Side-chain preferences of a minibinder against a response regulatory domain

The surface that the binder covers is formed by one helix of the target, the beginning of another, and neighbouring loops. It mixes hydrophobic side chains with charges of both signs. The target is a response regulatory domain-containing protein from an Acidobacteriota bacterium, and the binder is a two-helix minibinder of 75 residues. All structures and outcomes described here are computed rather than measured.

Target sequence: MSRIRVLLADDNIQVLEYVRDFLSANHCEVVGAVTDGQAAVDAAAQLLPDVVVLDLSMPVLNGIEAAKRMIEARPSTKVIFLTVEKDRDTCHAALEVGARGYVLKPRLATDLVPAITLANDGGCFVSAGCESRPNDPHFSA

Starting binder sequence: SNEEIIEELEKLIDIIEELIFEVMELYQEISKKLKKKGDKKGAKIVYKIFKRILKILQEILDFVEAMLEIVKENQ

Folding the sequences together gives this model.
Amino acid sequence: MSRIRVLLADDNIQVLEYVRDFLSANHCEVVGAVTDGQAAVDAAAQLLPDVVVLDLSMPVLNGIEAAKRMIEARPSTKVIFLTVEKDRDTCHAALEVGARGYVLKPRLATDLVPAITLANDGGCFVSAGCESRPNDPHFSA
Amino acid sequence: SNEEIIEELEKLIDIIEELIFEVMELYQEISKKLKKKGDKKGAKIVYKIFKRILKILQEILDFVEAMLEIVKENQ
Repeated sequence: MSRIRVLLADDNIQVLEYVRDFLSANHCEVVGAVTDGQAAVDAAAQLLPDVVVLDLSMPVLNGIEAAKRMIEARPSTKVIFLTVEKDRDTCHAALEVGARGYVLKPRLATDLVPAITLANDGGCFVSAGCESRPNDPHFSA
Repeated sequence: SNEEIIEELEKLIDIIEELIFEVMELYQEISKKLKKKGDKKGAKIVYKIFKRILKILQEILDFVEAMLEIVKENQ
């Protein structure tokens, strides 16, 4: 039985500790945990994880730029954002760089493992709260 | 009306998410202070308590969201 190999990146060490324990209890293998975007890019190249779970706001290199570099370097790497940011424009920007998931931190217990599983299978997961814009031009009279 | 019920459930979801965020921040503050003092046993106890509280709050969030879905489907 193979576990999905996950790299974690978040500048909050307490979040890393919690998410590592959570994922390990849910049949994922956390292969590394780092605290900035450049370290995430470097670790992804070294560890070759199946999935990378990234915070958006990190020092040195932000999460969107880190994801962009990882996906360009190795398109098979699946990136999931784990963030407090509910902003729909930010969610859309994250998905446009090729991320396969956008998970809100308060929802991590419900959403993170399904997001990892779906991303590993080539799908895309978005937490509730990042939906179509209310005033989408396609719905104008 | 169902619209009023939906609005109140959405407000409740927002409140629960804010509470989860505040619990995560409180854990961070307490854990940082205990580790700075070298109190490793205290930090482990606080972490176990934090995990239990977070699990309960996330289960409550799931329940409220299930209620919201039921109300939306039964309009």

Each step mutates the best design so far, called the template, and is judged against it. Mutations are carried forward only when a variant becomes the new template. Mutated residues always belong to the binder, and the residues they contact belong to the target.

Step 1 combines Q28Y, Q58E and N74Q. Q28, on the binder's first helix, touches target N12 and Q14; on the second helix, Q58 rests against A109 and N74 has no steady partner. The variant should bind far more tightly, by prediction, and becomes the template. The binder shifts, with Y28 lying against target I13, Q14 and E17, while E58 hydrogen-bonds to the backbone of A109 and T110 and to the T110 side chain. Q74 still lacks a partner. A carboxylate suits the exposed amides at the start of a helix, which may outweigh repulsion from nearby target D111, although no mutation can be credited alone.

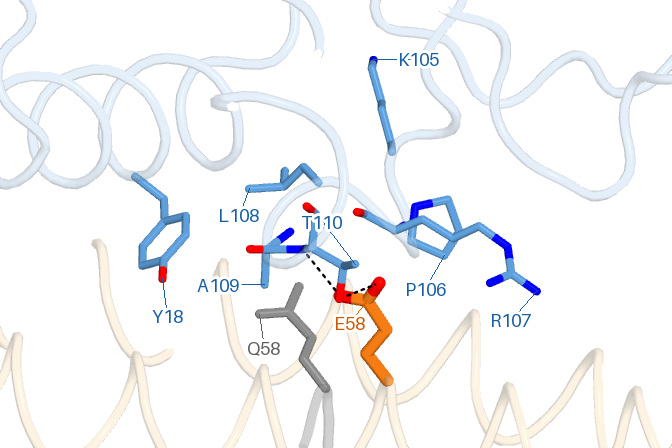
Q58E beside target R107, A109 and T110, with the old side chain in gray, the new one in orange and target residues in blue. Only one of the repeated predictions is pictured each time, with dashes for its possible hydrogen bonds; the description keeps to bonds found in a majority of the models.

Step 2 makes E25R, Y27F and E58I. E25 touches target Q14, Y27 meets Y18 and hydrogen-bonds to D21, and E58 caps the helix at A109 and T110. The modeled complex suggests that these mutations greatly loosen binding. R25, F27 and I58 keep some of the same neighbours, but the hydrogen bonds from positions 27 and 58 disappear, a likely source of the loss.

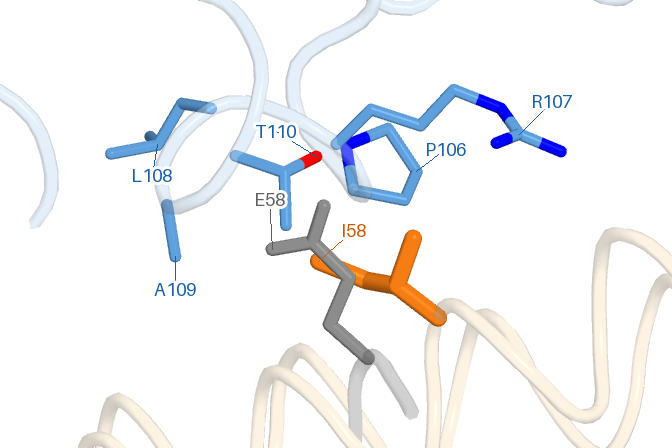
E58I beside the target segment from P106 to T110.

Step 3 introduces Y28R alone, replacing the ring that lies against target I13, Q14 and E17. Applied to the template, it is predicted to disfavor binding. R28 reaches the same residues and adds a salt bridge to target E17, so the charge pair apparently cannot replace a broad aromatic face.

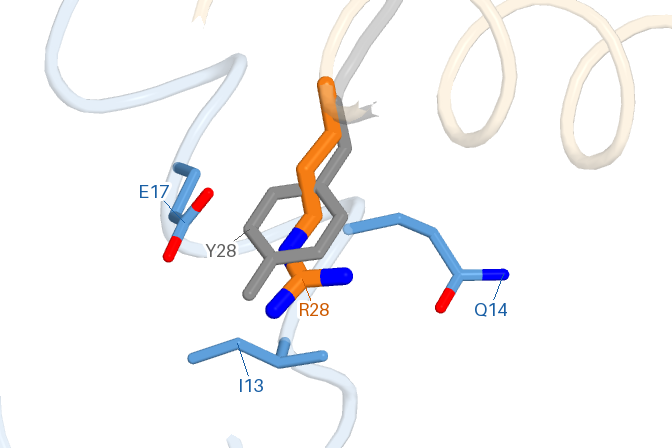
Y28R with target I13, Q14 and E17.

Step 4, K55L, replaces a lysine that hydrogen-bonds to target T110. The binder's computed hold is essentially unchanged, and the template stays. L55 touches target A109, perhaps trading a polar contact for a nonpolar one of similar worth.

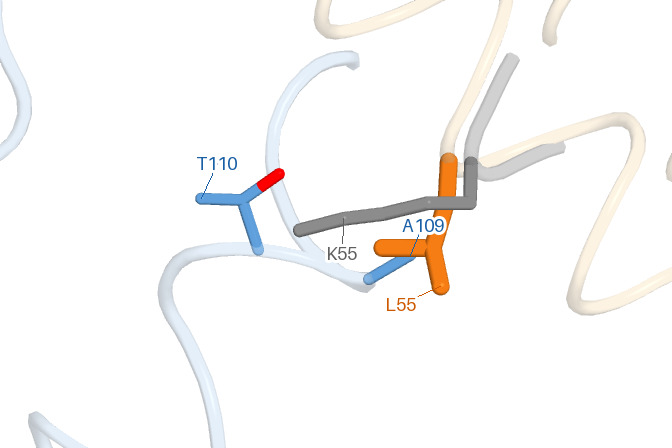
K55L with target A109 and T110.

Step 5 joins I13L, Y47K and E58T. Binder I13 grazes target K86, Y47 covers Y18, D21, F22 and A25, and E58 supplies the helix cap. Put simply, the binder is expected to stick far less tightly. No reliable pose emerges, so new contacts cannot be read, though threonine may be too short to reproduce the cap.

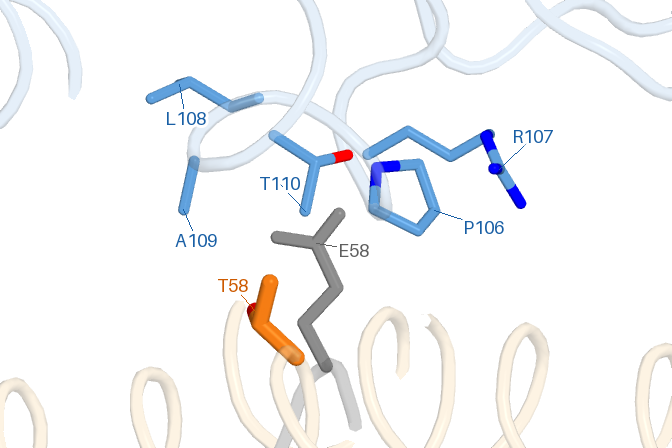
E58T near target R107, A109 and T110.

Step 6 makes Y47L, K51F and K55L. Y47 spans the target helix from Y18 to A25, K51 only brushes Y18, and K55 bonds to T110. This variant should bind more tightly according to the model, and it becomes the template. L47 retains target Y18 and D21, F51 reaches F22 and A109, and L55 meets A109. Burial of this hydrophobic patch plausibly helps. Since K55L alone is neutral, the gain probably involves one or both of the other mutations.

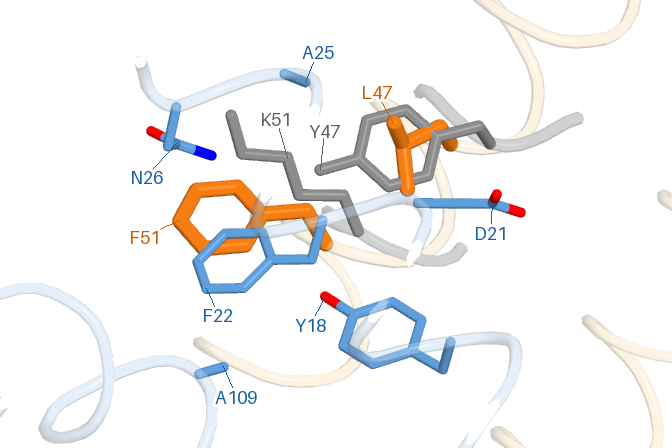
Y47L and K51F with target Y18, D21, F22 and A109.

Step 7 combines F21M, E25I and Y28L. F21 sits among target V15, V84 and K105, E25 touches Q14, and Y28 covers I13, Q14 and E17. The modeled complex suggests much looser binding. M21 only skims V15, I25 stays at Q14, and L28 exchanges I13 for Y18. Removing both rings probably leaves this surface poorly filled.

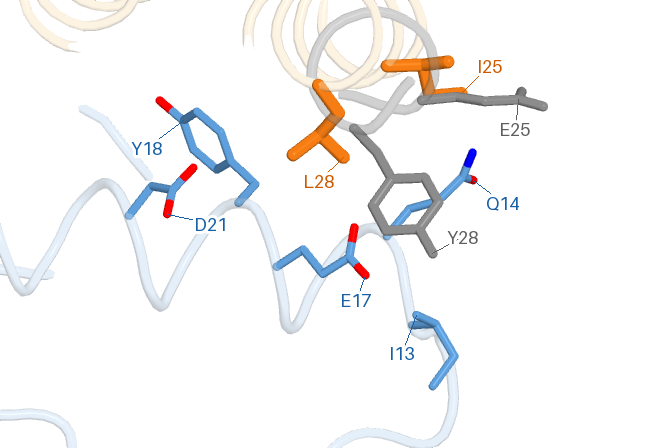
Y28L and E25I with target I13, Q14, E17 and Y18.

Step 8 introduces E25Q, K35F and L47F. E25 touches target Q14, K35 forms a salt bridge with D21, and L47 meets Y18 and D21. Together, the mutations are predicted to disfavor binding strongly. Q25 keeps its partner and F47 adds target F22 and A25, but F35 finds no lasting contact. The lost salt bridge may contribute, as may the separation of binder F51 from target A109.

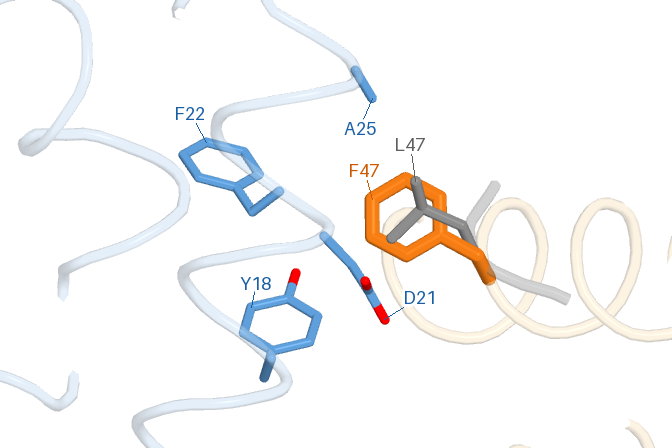
L47F with target Y18, D21, F22 and A25.

Step 9 makes Y28F, K35H and L54S, at residues that respectively cover the target patch around Q14, pair with D21 and lean on Y18. The binder's predicted hold is much weaker. In a shifted pose, F28 meets target Q14, V15 and Y18, H35 scarcely reaches Q14, and S54 hydrogen-bonds to Y18. Binder F21 and M24 both leave target V15, suggesting that the disturbance spreads beyond the mutated sites.

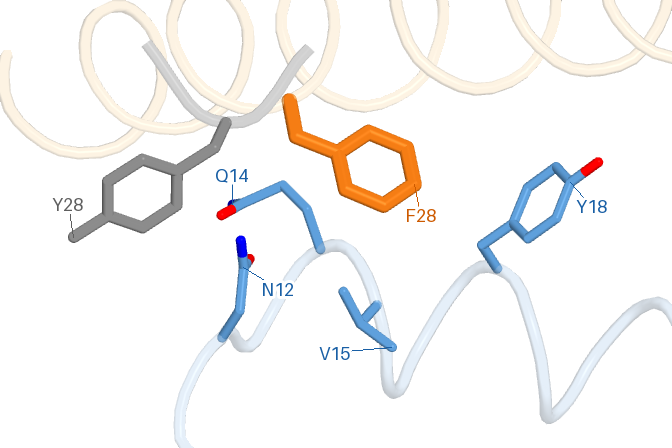
Y28F with target Q14, V15 and Y18, the old binder superimposed on the new pose.

Step 10, D62E, lengthens an acid that pairs with target R107. Put simply, the binder is expected to stick about as before, and the template is retained. E62 keeps the salt bridge and also lies against R107, so either length seems to serve.

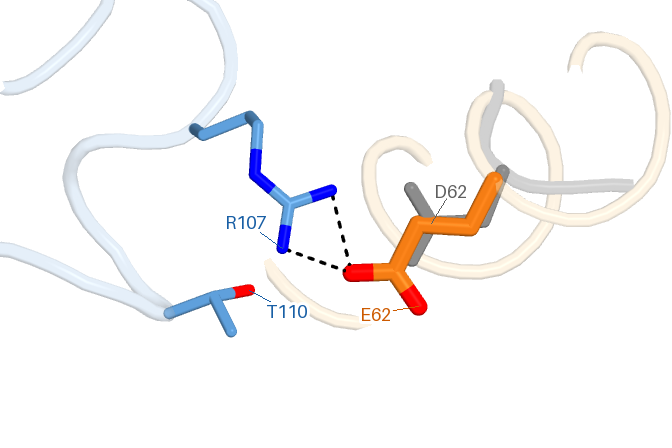
D62E with target R107 and T110.

Step 11 combines F21W, Y28H and F51E. F21 contacts target V15, V84 and K105, Y28 covers I13, Q14 and E17, and F51 bridges F22 and A109. The variant is predicted to bind less tightly. W21 keeps the same partners, H28 hydrogen-bonds to target E17 but loses I13, and E51 retains only F22. Reduced nonpolar coverage could explain the decline, while the effect of tryptophan itself remains unresolved.

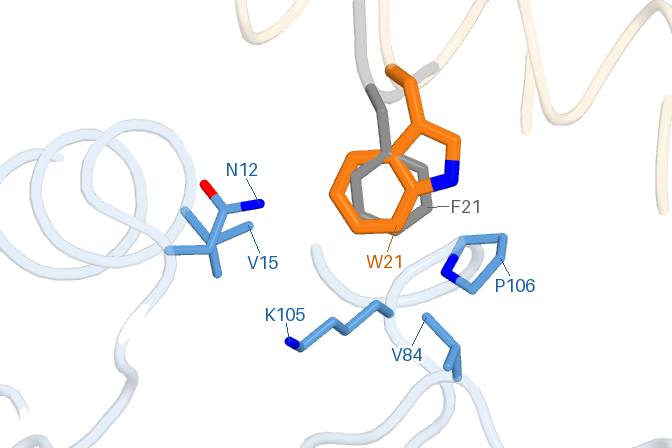
F21W with target V15, V84 and K105.

Step 12, E58Y, changes only the glutamate that lies along target P106 and R107 and bonds to A109 and T110. Modeling suggests that this loosens binding sharply. The complex has no dependable pose, but this isolated change shows that position 58 matters to the prediction. A bulky, neutral ring presumably cannot cap the helix as a carboxylate does.

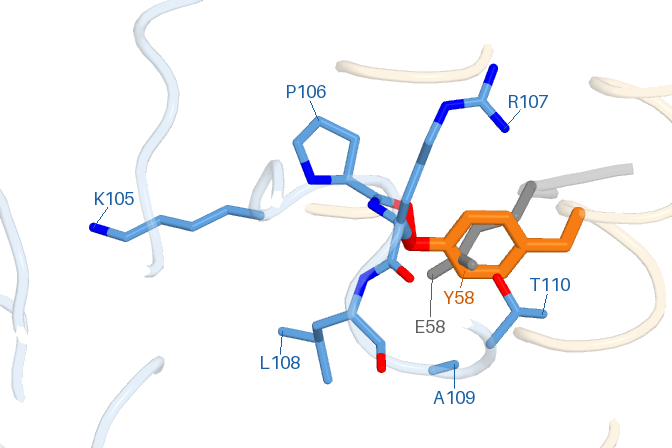
E58Y beside the target segment from K105 to T110.

Step 13 makes M24F, L47F and Q74N. M24 lies among target V15, Y18 and L108, L47 touches Y18 and D21, and Q74 has no steady partner. Applied to the template, the set heavily disfavors binding in the model. The binder cannot be placed with confidence, so crowding by a rigid ring at position 24 is only a conjecture.

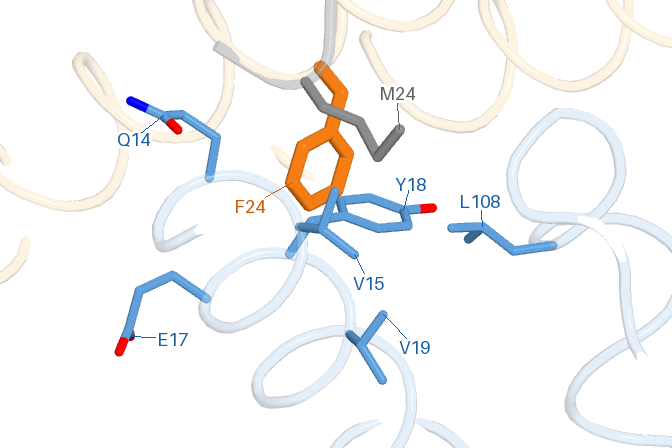
M24F with target V15, Y18 and L108, the variant superimposed on the template's pose.

Step 14 joins E17K, L47P and E58S. Binder E17 pairs with target K86 and touches P106, L47 meets Y18 and D21, and E58 forms the cap. The computed hold is far weaker, with no trustworthy pose. Charge repulsion at target K86, a proline within a helix and loss of the cap are all plausible causes.

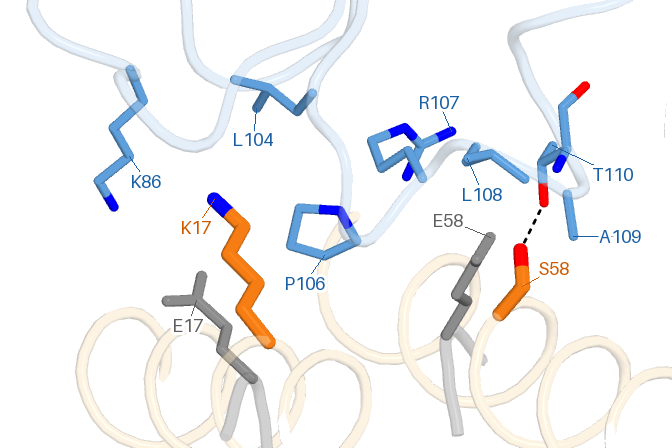
E58S and E17K with target K86, P106, A109 and T110.

Step 15 introduces Y28N, L55V and E58Y. Y28 covers the target patch around Q14, L55 touches A109, and E58 bonds to A109 and T110. Put simply, the binder is expected to stick much less tightly. Its placement is uncertain, as with E58Y alone, so little can be inferred about the accompanying mutations.

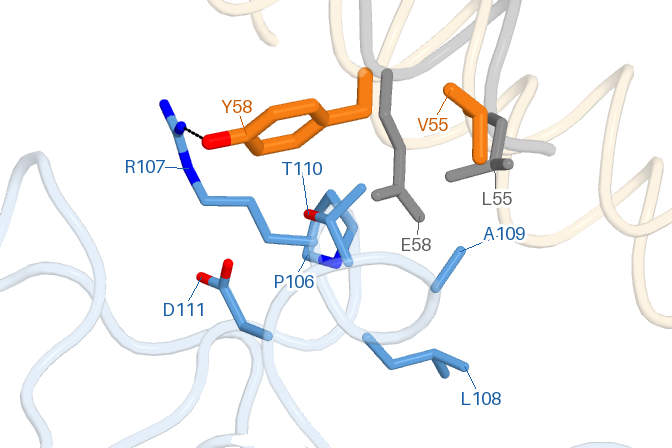
E58Y and L55V beside the target segment from P106 to D111.

Step 16, M24I, replaces the methionine that contacts target V15, Y18 and L108. The variant should bind more tightly, by prediction, and becomes the template. I24 rests against target Q14 and V15. These contacts do not explain the gain, although a compact, less flexible side chain may cost less to immobilize.

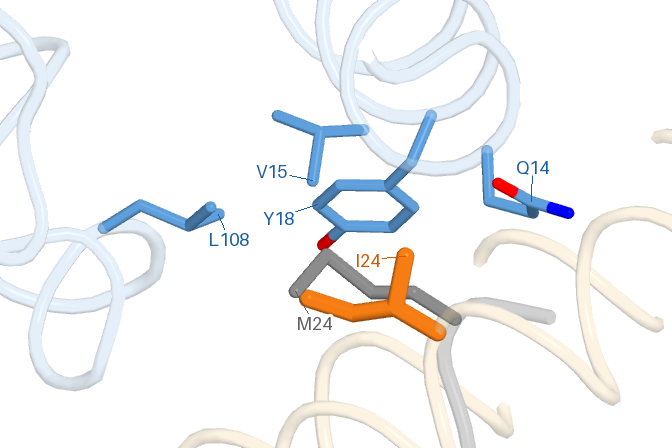
M24I with target Q14, V15, Y18 and L108.

Step 17 combines E25D, Y28M and L47R. E25 touches target Q14, Y28 covers I13, Q14 and E17, and L47 meets Y18 and D21. The modeled complex suggests far looser binding. D25 hydrogen-bonds to Q14, M28 trades I13 for Y18, and R47 reaches only A25. Losing the ring at 28 and the leucine contacts at 47 probably outweighs the new bond.

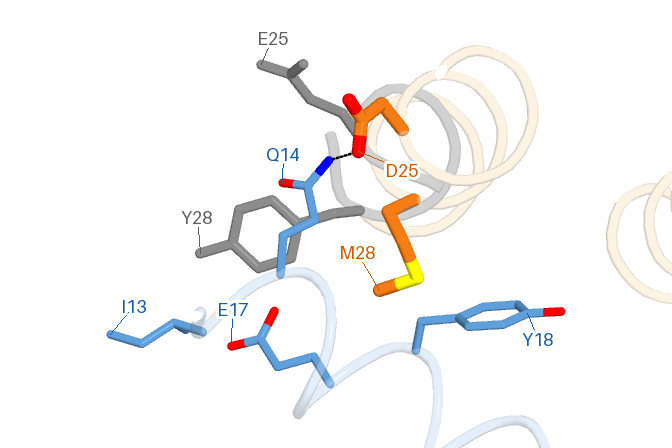
Y28M and E25D with target I13, Q14, E17 and Y18.

Step 18 makes I20Q, Y27F and E58K. I20 rests on target P106, Y27 touches Y18 and bonds to D21, and E58 engages the backbone from L108 to T110. These mutations are predicted to disfavor binding severely, and no reliable pose results. Lysine cannot accept hydrogen bonds from backbone amides, and losing the hydroxyl at 27 and the hydrophobic side chain at 20 may add to the cost.

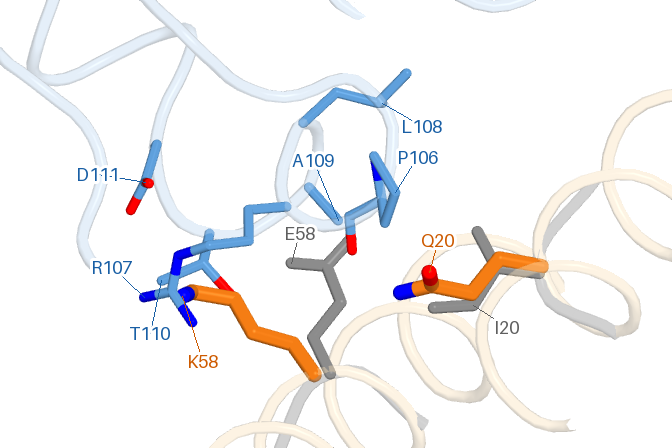
E58K and I20Q beside target P106 to D111, the variant superimposed on the template's pose.

The best design overall is the template from step 16, which carries M24I, Y47L, K51F and K55L together with Q28Y, Q58E and N74Q. Its interface is modeled with confidence, and it is predicted to bind far more tightly than the starting design.

Final binder sequence: SNEEIIEELEKLIDIIEELIFEVIELYYEISKKLKKKGDKKGAKIVLKIFFRILLILEEILDFVEAMLEIVKEQQ

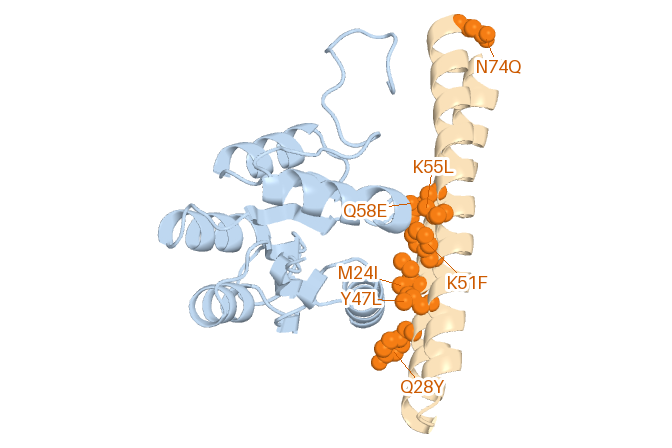
The whole final complex, with the target in pale blue, the binder in pale orange and side chains that differ from the start as orange spheres.

The predictions most clearly favor glutamate at binder position 58, capping the target helix at L108 to T110; every variant that replaces it fares far worse. On the binder's first helix, single mutations support tyrosine over arginine at 28, against target I13, Q14 and E17, and isoleucine over methionine at 24, against Q14 and V15. Evidence from combined mutations is less direct, but favors phenylalanine at 21 beside target V15 and V84, phenylalanine at 51 between F22 and A109, and leucines at 47 and 54 around Y18.

Around this core, the favored design pairs binder E17 with target K86, binder Y27 and K35 with target D21, and either acid at 62 with target R107, while position 55 accepts lysine or leucine. The predictions argue against giving up the helix cap or the tyrosine at 28 and, more tentatively, against breaking these polar pairs, placing a ring at 24, or putting charges at 47 and 51.